The target is a putative acetyltransferase.

Target sequence: MFHLRQANSADLLRNYEIWRTAVEATHHFLDAANRETIGKMVAEEYLPNAEFTVAVDDHDLPHAFLGTTEHHMDALFVHADSRGMGLGRLLLDSFRAGKDAVTVDVNEQNPDATGFYERLGFKVTSRSELDDQGRPYPILHLRWDRPKG

Starting minibinder sequence: DRELFELVRRFFRFFFRFGGDPDDLFDFLFRFFFRLRRFFGRRQRRRFRRLRRRFRRSRNRRNISGMIEAIRELLKVIRE

A model of the two together, with the target as the first chain:
């Protein structure tokens, strides 16, 4: 029912909507003006500069996207209405194909995200306890290595 | 350039993971703005100073949207 393709400029508004619905549960504290301004930066600075793969339905409508830089996953977002359909795994499997290793960072306080990646073969390799501001903002650094043999 | 993209990527990864404390966002935006200074050449120095004044005014008024807008413009100038 879903298949993958490279994002194109026609997907921009839809991918923004995917991002918006996906972050609502975790970034609800940003007011509408701040979300709009961040959204402009996403559209202007992030989306054009990162490789994107989208998962689309039979009508060619994206329901999820994966943004990457080389072998690192910058962002994996699934439209809120399409959660639980295996779209995150579908995108991740495509990204890992042909690579010996990939990485992703997860907020330690988000165990659902950590659990998702661990079930898909990622392992925690290190932890950053403090951010640049000296605040307790722990980040888990996860790595997947292609199984040998 | 690669160094700039890495910095921008870290910026967005913060927003994608951000937990919603306004003081954390405020401090992050302040630090990010000044990390971008090294990407300015002498031809852009006057524009950087103008954007810095705008950013500081927004910061003094606790106007997060204004701070983000100043960062947006700064990134556009760097790419020119």
């Amino acid at each position: 029912m879903f298949h993958l393709r490279q994002a194109n400029s026609a997907d921009l508004l839809r991918n923004y909507e995917i991002w918006r619905t996906a972050v609502e549960a975790t970034h609800h504290f940003l007011d509408a003006a701040n979300r709009e301004t961040i959204g402009k930066m996403v559209a202007e600075e992030y989306l054009p500069n990162a490789e994107f793969t989208v998962a689309v339905d039979d009508h060619d409508l994206p329901h999820a996207f994966l943004g990457t830089t080389e072998h690192h996953m910058d962002a994996l977002f699934v439209h809120a209405d399409s959660r639980g359909m295996g779209l995150g795994r579908l995108l991740l499997d495509s990204f890992r194909a042909g690579k010996d290793a990939v990485t992703v960072d997860v907020n330690e306080q988000n165990p659902d995200a950590t659990g998702f990646y661990e079930r898909l073969g990622f392992k925690v390799t290190s932890r950053s306890e403090l951010d640049d501001q000296g605040r307790p903002y722990p980040i888990l650094h996860l790595r997947w290595d292609r199984p040998k043999g | 350039d690669r160094e700039l993209f890495e910095l921008v990527r870290r910026f967005f990864r913060f927003f994608f993971r951000f937990g919603g404390d306004p003081d954390d966002l405020f401090d992050f935006l302040f630090r990010f703005f000044f990390r971008l200074r090294r990407f300015f050449g002498r031809r852009q120095r006057r524009r950087f100073r103008r954007l810095r004044r705008r950013f500081r005014r927004s910061r003094n008024r606790r106007n997060i949207s204004g701070m983000i807008e100043a960062i947006r413009e700064l990134l556009k100038v760097i790419r020119e």

Every structure described here, and every gain, loss or tie in binding, is a computational estimate rather than a measurement.

## Position 8

How does the binder variant p.Val8Gly stack up against the parent sequence, meaning the best design so far? It falls behind in predicted binding and is dropped.

Val8, in the binder's first helix, only grazes target Glu45, yet with glycine the complex cannot be modelled confidently. So faint a contact hardly explains this. Glycine's flexibility may instead unsettle the helix.

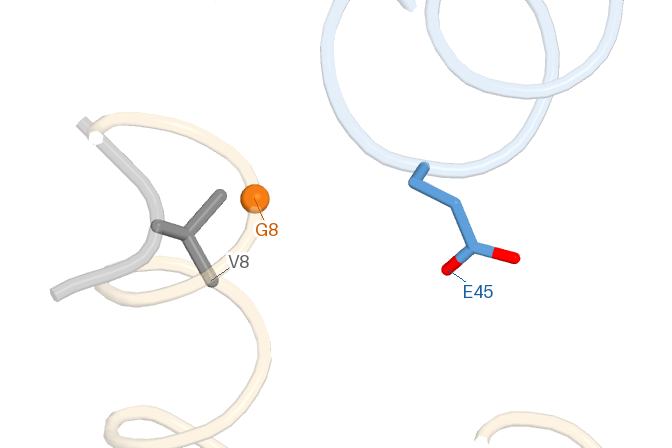
Binder replacement p.Val8Gly beside target Glu45, with the old side chain in gray, the new one in orange and target residues in blue. These views use one predicted model apiece and draw its polar contacts as dashes; the text counts only contacts that most of the models share.

## Positions 12, 24 and 68

Would you expect p.Phe12Asn/p.Asp24Thr/p.Ile68Tyr to destabilise the complex? Yes, the complex is predicted to be less stable, and the parent sequence stays.

In the first helix, Phe12 rests against target Met41, Val42, Glu45 and Tyr46. Asp24, in the second, forms a salt bridge with target Arg135, and Ile68, in the fourth, lies against target Thr37 and Ile38. The variant has no reliable placement. Losing a buried ring, removing a charge or adding bulk could each be responsible.

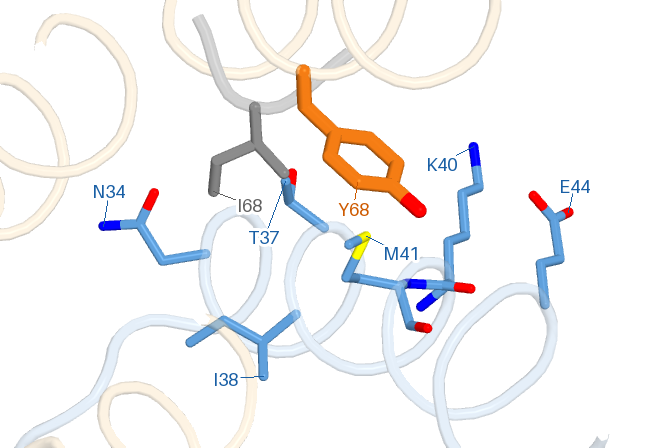
Binder replacement p.Ile68Tyr with target Asn34, Thr37, Ile38 and Met41.

## Position 75

Would p.Leu75Phe disrupt binding to the target? No, predicted binding looks undisturbed, though without a gain the replacement is not kept.

Leu75, in the fourth helix, leans on target Glu45. Phenylalanine preserves that contact and also reaches target Met41. The site seems to have room for a larger hydrophobic group without rewarding it.

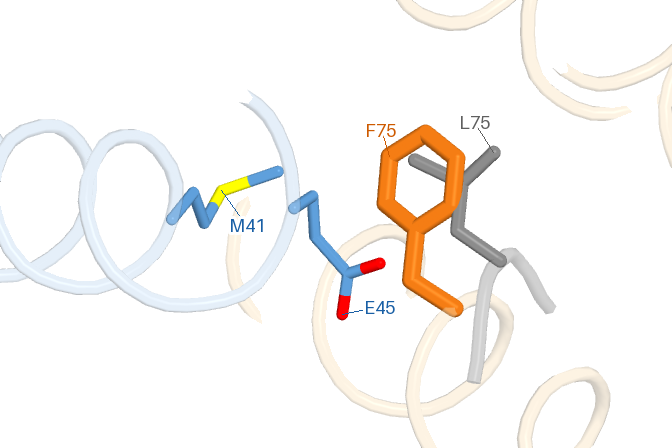
Binder replacement p.Leu75Phe with target Met41 and Glu45.

## Positions 69, 72 and 79

What verdict describes the predicted effect of p.Glu69Phe/p.Arg72Lys/p.Arg79Glu on binding? Decline, and a steep one, so the parent sequence stands.

All three sit in the binder's fourth helix. Glu69 touches target Thr37, while Arg72 and Arg79 form salt bridges with target Glu44 and Glu45, respectively. No dependable model of the new complex emerges. Placing a negative charge opposite target Glu45 is a plausible cause, but this trial cannot separate it from the other replacements.

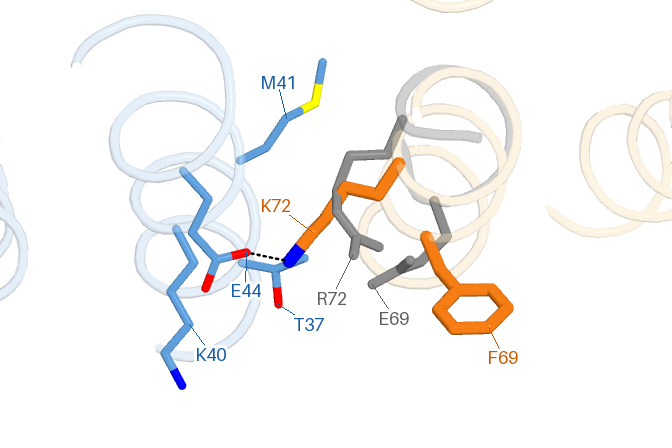
Binder replacements p.Glu69Phe/p.Arg72Lys with target Thr37, Lys40, Met41 and Glu44.

## Position 24

Is binding impaired by p.Asp24Glu? Not at all: it is predicted to improve, and the variant becomes the parent sequence.

Asp24 pairs with target Arg135. Glutamate gives up that salt bridge, settles against target Tyr137 and makes a hydrogen bond with it that involves the backbone. Elsewhere, binder Phe11 gains contact with target Ile38, and binder Arg13 with target Asp74. The extra carbon probably lets the same charge find a better fit along this target loop.

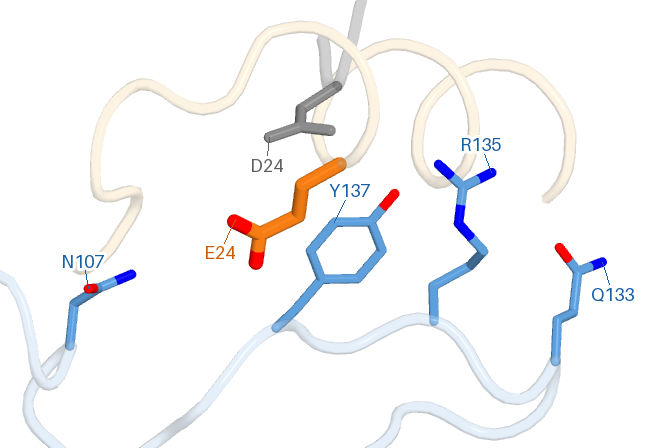
Binder replacement p.Asp24Glu with target Asn107, Gln133, Arg135 and Tyr137.

## Positions 15, 21 and 68

If you need a binder at least as good as the parent sequence, does p.Phe15Ile/p.Asp21Asn/p.Ile68Leu clear that bar? Yes, it surpasses it in predicted binding, and all three replacements are carried forward.

Their own contacts change little. Ile15, in the first helix, meets target Ile38 as phenylalanine did. Loop residue 21 still only brushes target Tyr137, and Leu68 keeps isoleucine's contacts with target Asn34, Thr37 and Ile38. However, binder Phe16 now reaches target Val42 and binder Lys76 pairs with target Glu44, while binder Phe11 and Phe18 lose some packing. A subtle reseating may explain the gain, which cannot be assigned to any one replacement.

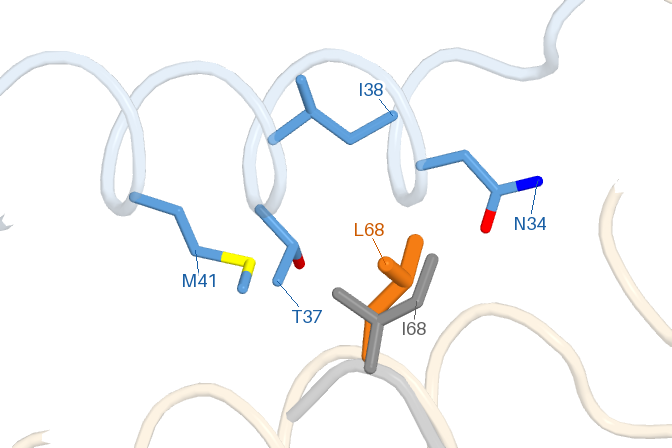
Binder replacement p.Ile68Leu with target Asn34, Thr37, Ile38 and Met41.

## Positions 16, 23 and 72

Where does p.Phe16Leu/p.Asp23Pro/p.Arg72Tyr stand relative to the parent sequence? It is far behind in predicted binding and is discarded.

Phe16, in the first helix, fills a largely hydrophobic pocket of target Trp19, Val42, Tyr46, Ala75 and Phe77. The smaller leucine no longer reaches Ala75. Residue 23 remains marginal, skimming target Arg135 instead of Tyr137, though proline may strain the second helix. Tyr72 offers target Glu44 a hydrogen bond in place of a salt bridge, and binder Lys76 loses its bridge to that glutamate too. Any of these changes could contribute.

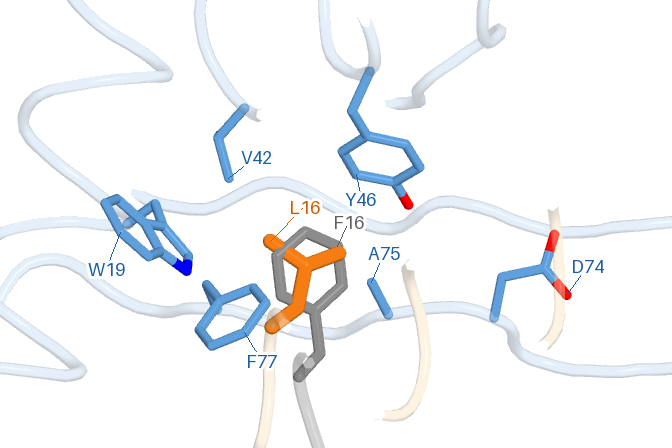
Binder replacement p.Phe16Leu with target Trp19, Val42, Tyr46, Ala75 and Phe77.

## Position 31

Would you expect p.Arg31Asp to destabilise the complex? No, the complex is predicted to be more stable, and this becomes the parent sequence.

Arg31, in the second helix, touches target Gln133 but holds its positive charge close to target Arg135. Aspartate keeps the contact and removes the repulsion. Binder Asp23 and Asp27 also gain contacts with target Tyr137, suggesting that the helix can now sit more snugly against the loop.

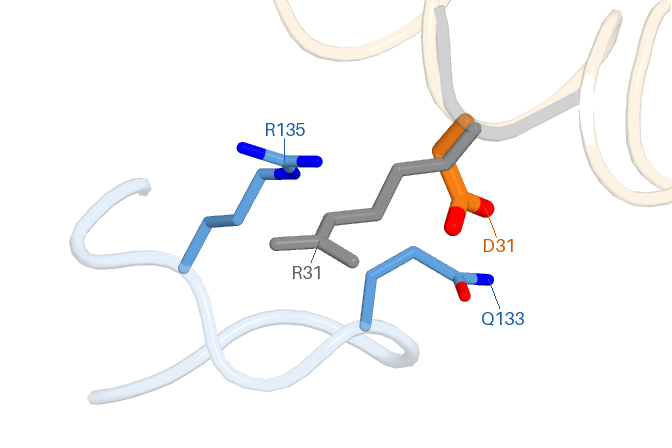
Binder replacement p.Arg31Asp with target Gln133 and Arg135.

## Position 75 again

Would p.Leu75Gln disrupt binding? Yes, predicted binding weakens, so leucine stays.

Whereas Leu75 rests against target Glu45, glutamine makes only glancing contact with that residue and target Met41. Since phenylalanine is tolerated, this position probably needs a nonpolar surface. Even a glutamate on the target has a carbon stem that a hydrophobic side chain can cover.

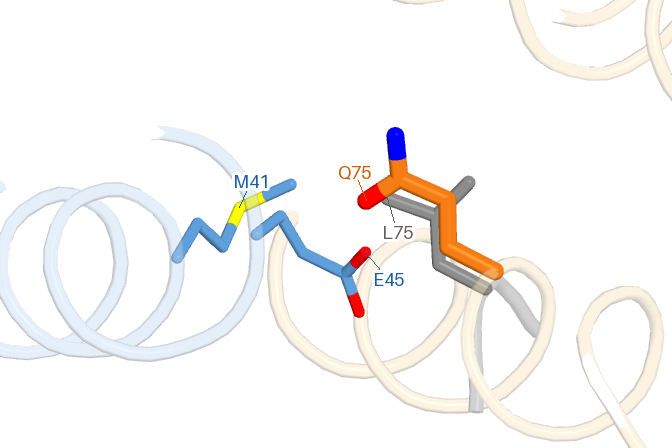
Binder replacement p.Leu75Gln with target Met41 and Glu45.

## Position 13

What is the predicted consequence of p.Arg13Tyr for binding? Decline, which leaves the parent sequence in place.

Arg13 reaches from the first helix to form a salt bridge with Asp74, on a target strand. Tyrosine still touches Asp74 and adds hydrogen bonds to target His72 and Asp105, while binder Arg9 takes up a bridge to Asp74. These additions apparently do not make up for losing a positive charge at this spot on an acidic patch.

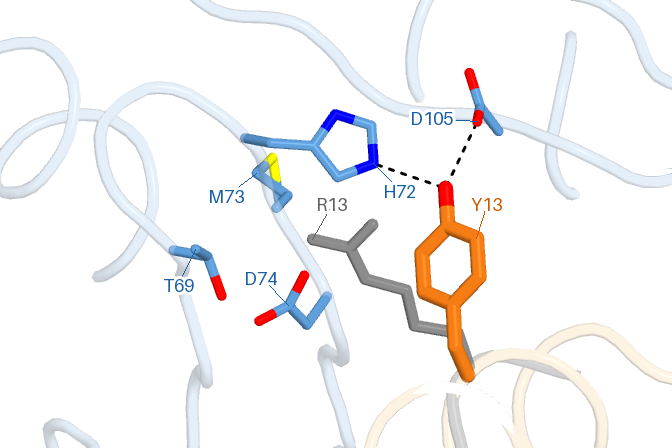
Binder replacement p.Arg13Tyr with target His72, Asp74 and Asp105.

## Position 68

Is binding impaired by p.Leu68Phe? Yes, severely, according to the prediction, and the replacement is rejected.

Leu68 nestles against Asn34, Thr37 and Ile38 on a target helix. Phenylalanine trades target Asn34 for Met41, and binder Phe18 loses touch with target Leu30. A rigid ring may be too bulky between these helices, which would also fit the poorer showing of the earlier variant containing Tyr68.

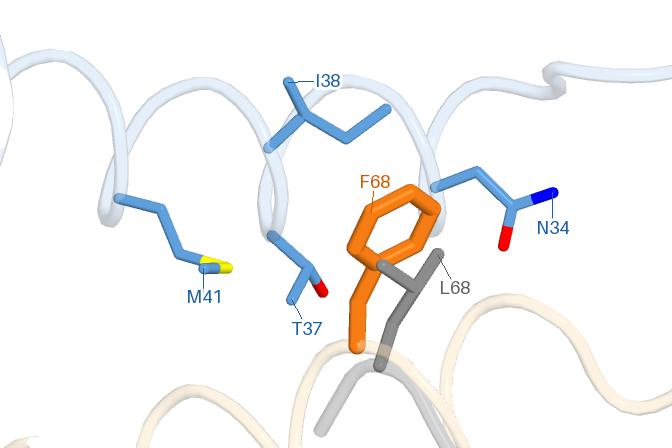
Binder replacement p.Leu68Phe with target Asn34, Thr37, Ile38 and Met41.

## Position 72

Does p.Arg72Phe at least match the parent sequence? No, its predicted binding falls far short, and arginine stays.

Arg72 lies across target Lys40 and Met41 and forms a salt bridge with target Glu44. Phenylalanine touches all three and removes the repulsion from Lys40, but cannot pair with a charge. Binder Phe12 and Phe16 also lose contact with target Glu45 and Tyr46, respectively. The bridge seems to be worth more than the repulsion costs.

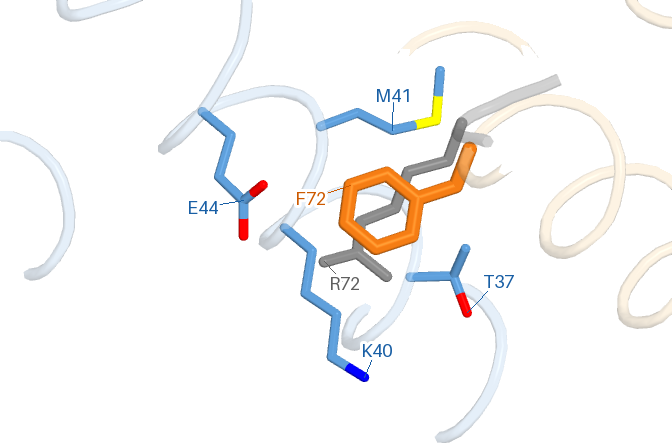
Binder replacement p.Arg72Phe with target Lys40, Met41 and Glu44.

## Position 64

How does p.Ile64Phe compare with the parent sequence? It trails by a wide margin in predicted binding and is not kept.

Ile64, in the fourth helix, has only a faint contact with target Asn34. Phenylalanine reaches target Phe29, while binder Phe18 loses its hold on neighbouring target Leu30. The new ring may crowd this loop, although the contacts do not clearly account for so large a loss.

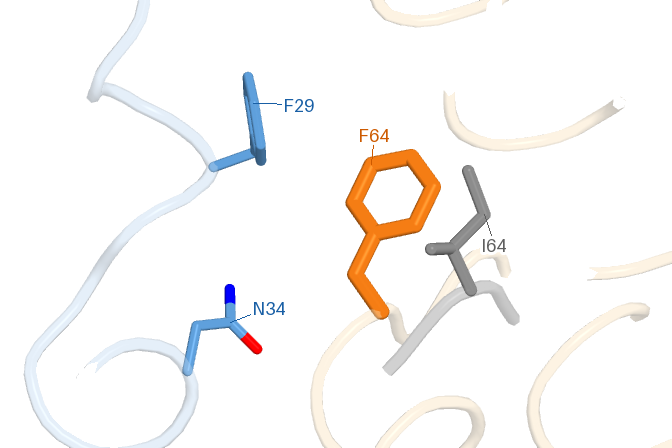
Binder replacement p.Ile64Phe with target Phe29 and Asn34.

## Positions 16, 72 and 75

Should p.Phe16Asp/p.Arg72Lys/p.Leu75Asn destabilise the complex? Yes, the predicted loss of stability is large, and the parent sequence remains.

The variant cannot be placed on the target with confidence. Aspartate puts a charge where Phe16 filled the hydrophobic pocket, lysine shortens the side chain that bridged to target Glu44, and asparagine removes the nonpolar cover on target Glu45. Burying a charge is usually costly, but its share here is unknown.

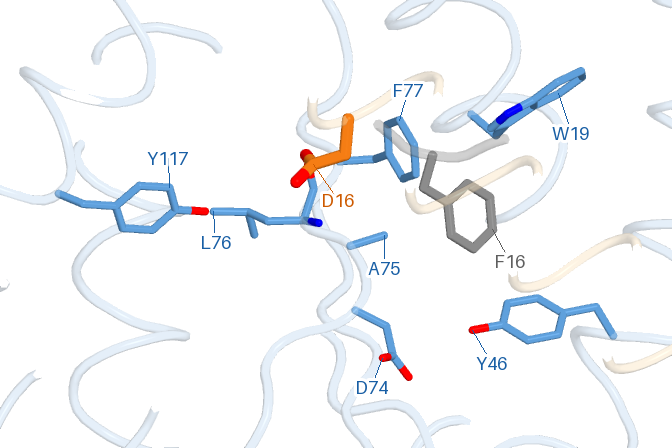
Binder replacement p.Phe16Asp with target Trp19, Tyr46, Ala75 and Phe77.

## Position 72 again

Would p.Arg72Trp disrupt binding? Yes, binding is predicted to weaken, so the replacement is set aside.

Tryptophan lies against target Met41 and Glu44 but lacks arginine's salt bridge, and binder Glu69 loses its hydrogen bond to target Thr37. Binder Asp31 gains a bridge to target Arg135, while binder Glu24 comes close to the like charge of target Asp131. As with phenylalanine, aromatic packing appears to be a poor substitute for arginine here.

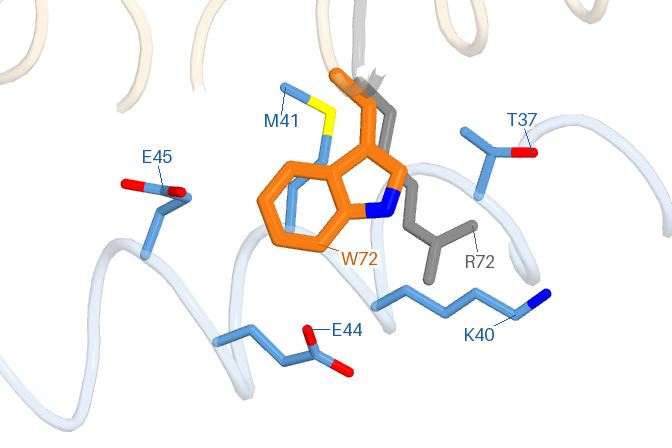
Binder replacement p.Arg72Trp with target Lys40, Met41 and Glu44.

## Position 11

Which word sums up the predicted effect of p.Phe11Tyr on binding? Decline, and a large one, so phenylalanine is retained.

Phe11, in the first helix, presses against target Met41. Tyrosine keeps no consistent contact with the target, and new polar contacts from binder Arg9, Arg17 and Asp31 do not compensate. The added hydroxyl may be hard to accommodate in these nonpolar surroundings.

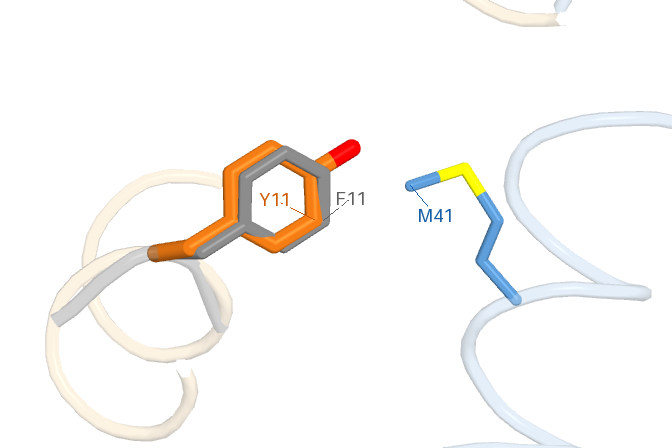
Binder replacement p.Phe11Tyr beside target Met41.

## What the target wants

The best design carries p.Phe15Ile/p.Asp21Asn/p.Asp24Glu/p.Arg31Asp/p.Ile68Leu. Its interface is modelled confidently, and its predicted binding is far better than that of the starting design.

Final sequence: DRELFELVRRFFRFIFRFGGNPDELFDFLFDFFFRLRRFFGRRQRRRFRRLRRRFRRSRNRRNISGMLEAIRELLKVIRE

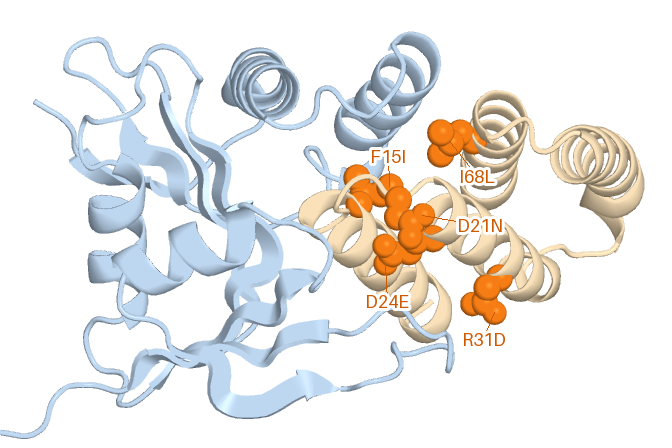
The whole final complex, with the target in pale blue, the binder in pale orange and side chains that differ from the start as orange spheres.

The predictions favor a hydrophobic centre on the binder's first helix: Phe11 and Phe12 against target Met41, Ile15 against target Ile38, and Phe16 in the pocket around target Trp19, Tyr46 and Phe77. Positions 12, 15 and 16 were only changed alongside others, so their individual needs are less certain. On the fourth helix, an aliphatic side chain suits position 68, and leucine or phenylalanine suits position 75.

Around that centre, the predictions favor complementary charges. Binder Arg13, Arg72 and Arg79 pair with target Asp74, Glu44 and Glu45, respectively. The second helix does best presenting acidic residues to the target loop bearing Gln133, Arg135 and Tyr137, with glutamate at 24 and aspartate at 27 and 31.

On the binder, the predictions argue against glycine at 8, a hydroxyl on the ring at 11, a positive charge at 31, bulky rings at 64 or 68, a polar side chain at 75, and aromatic residues in place of the arginines at 13 and 72.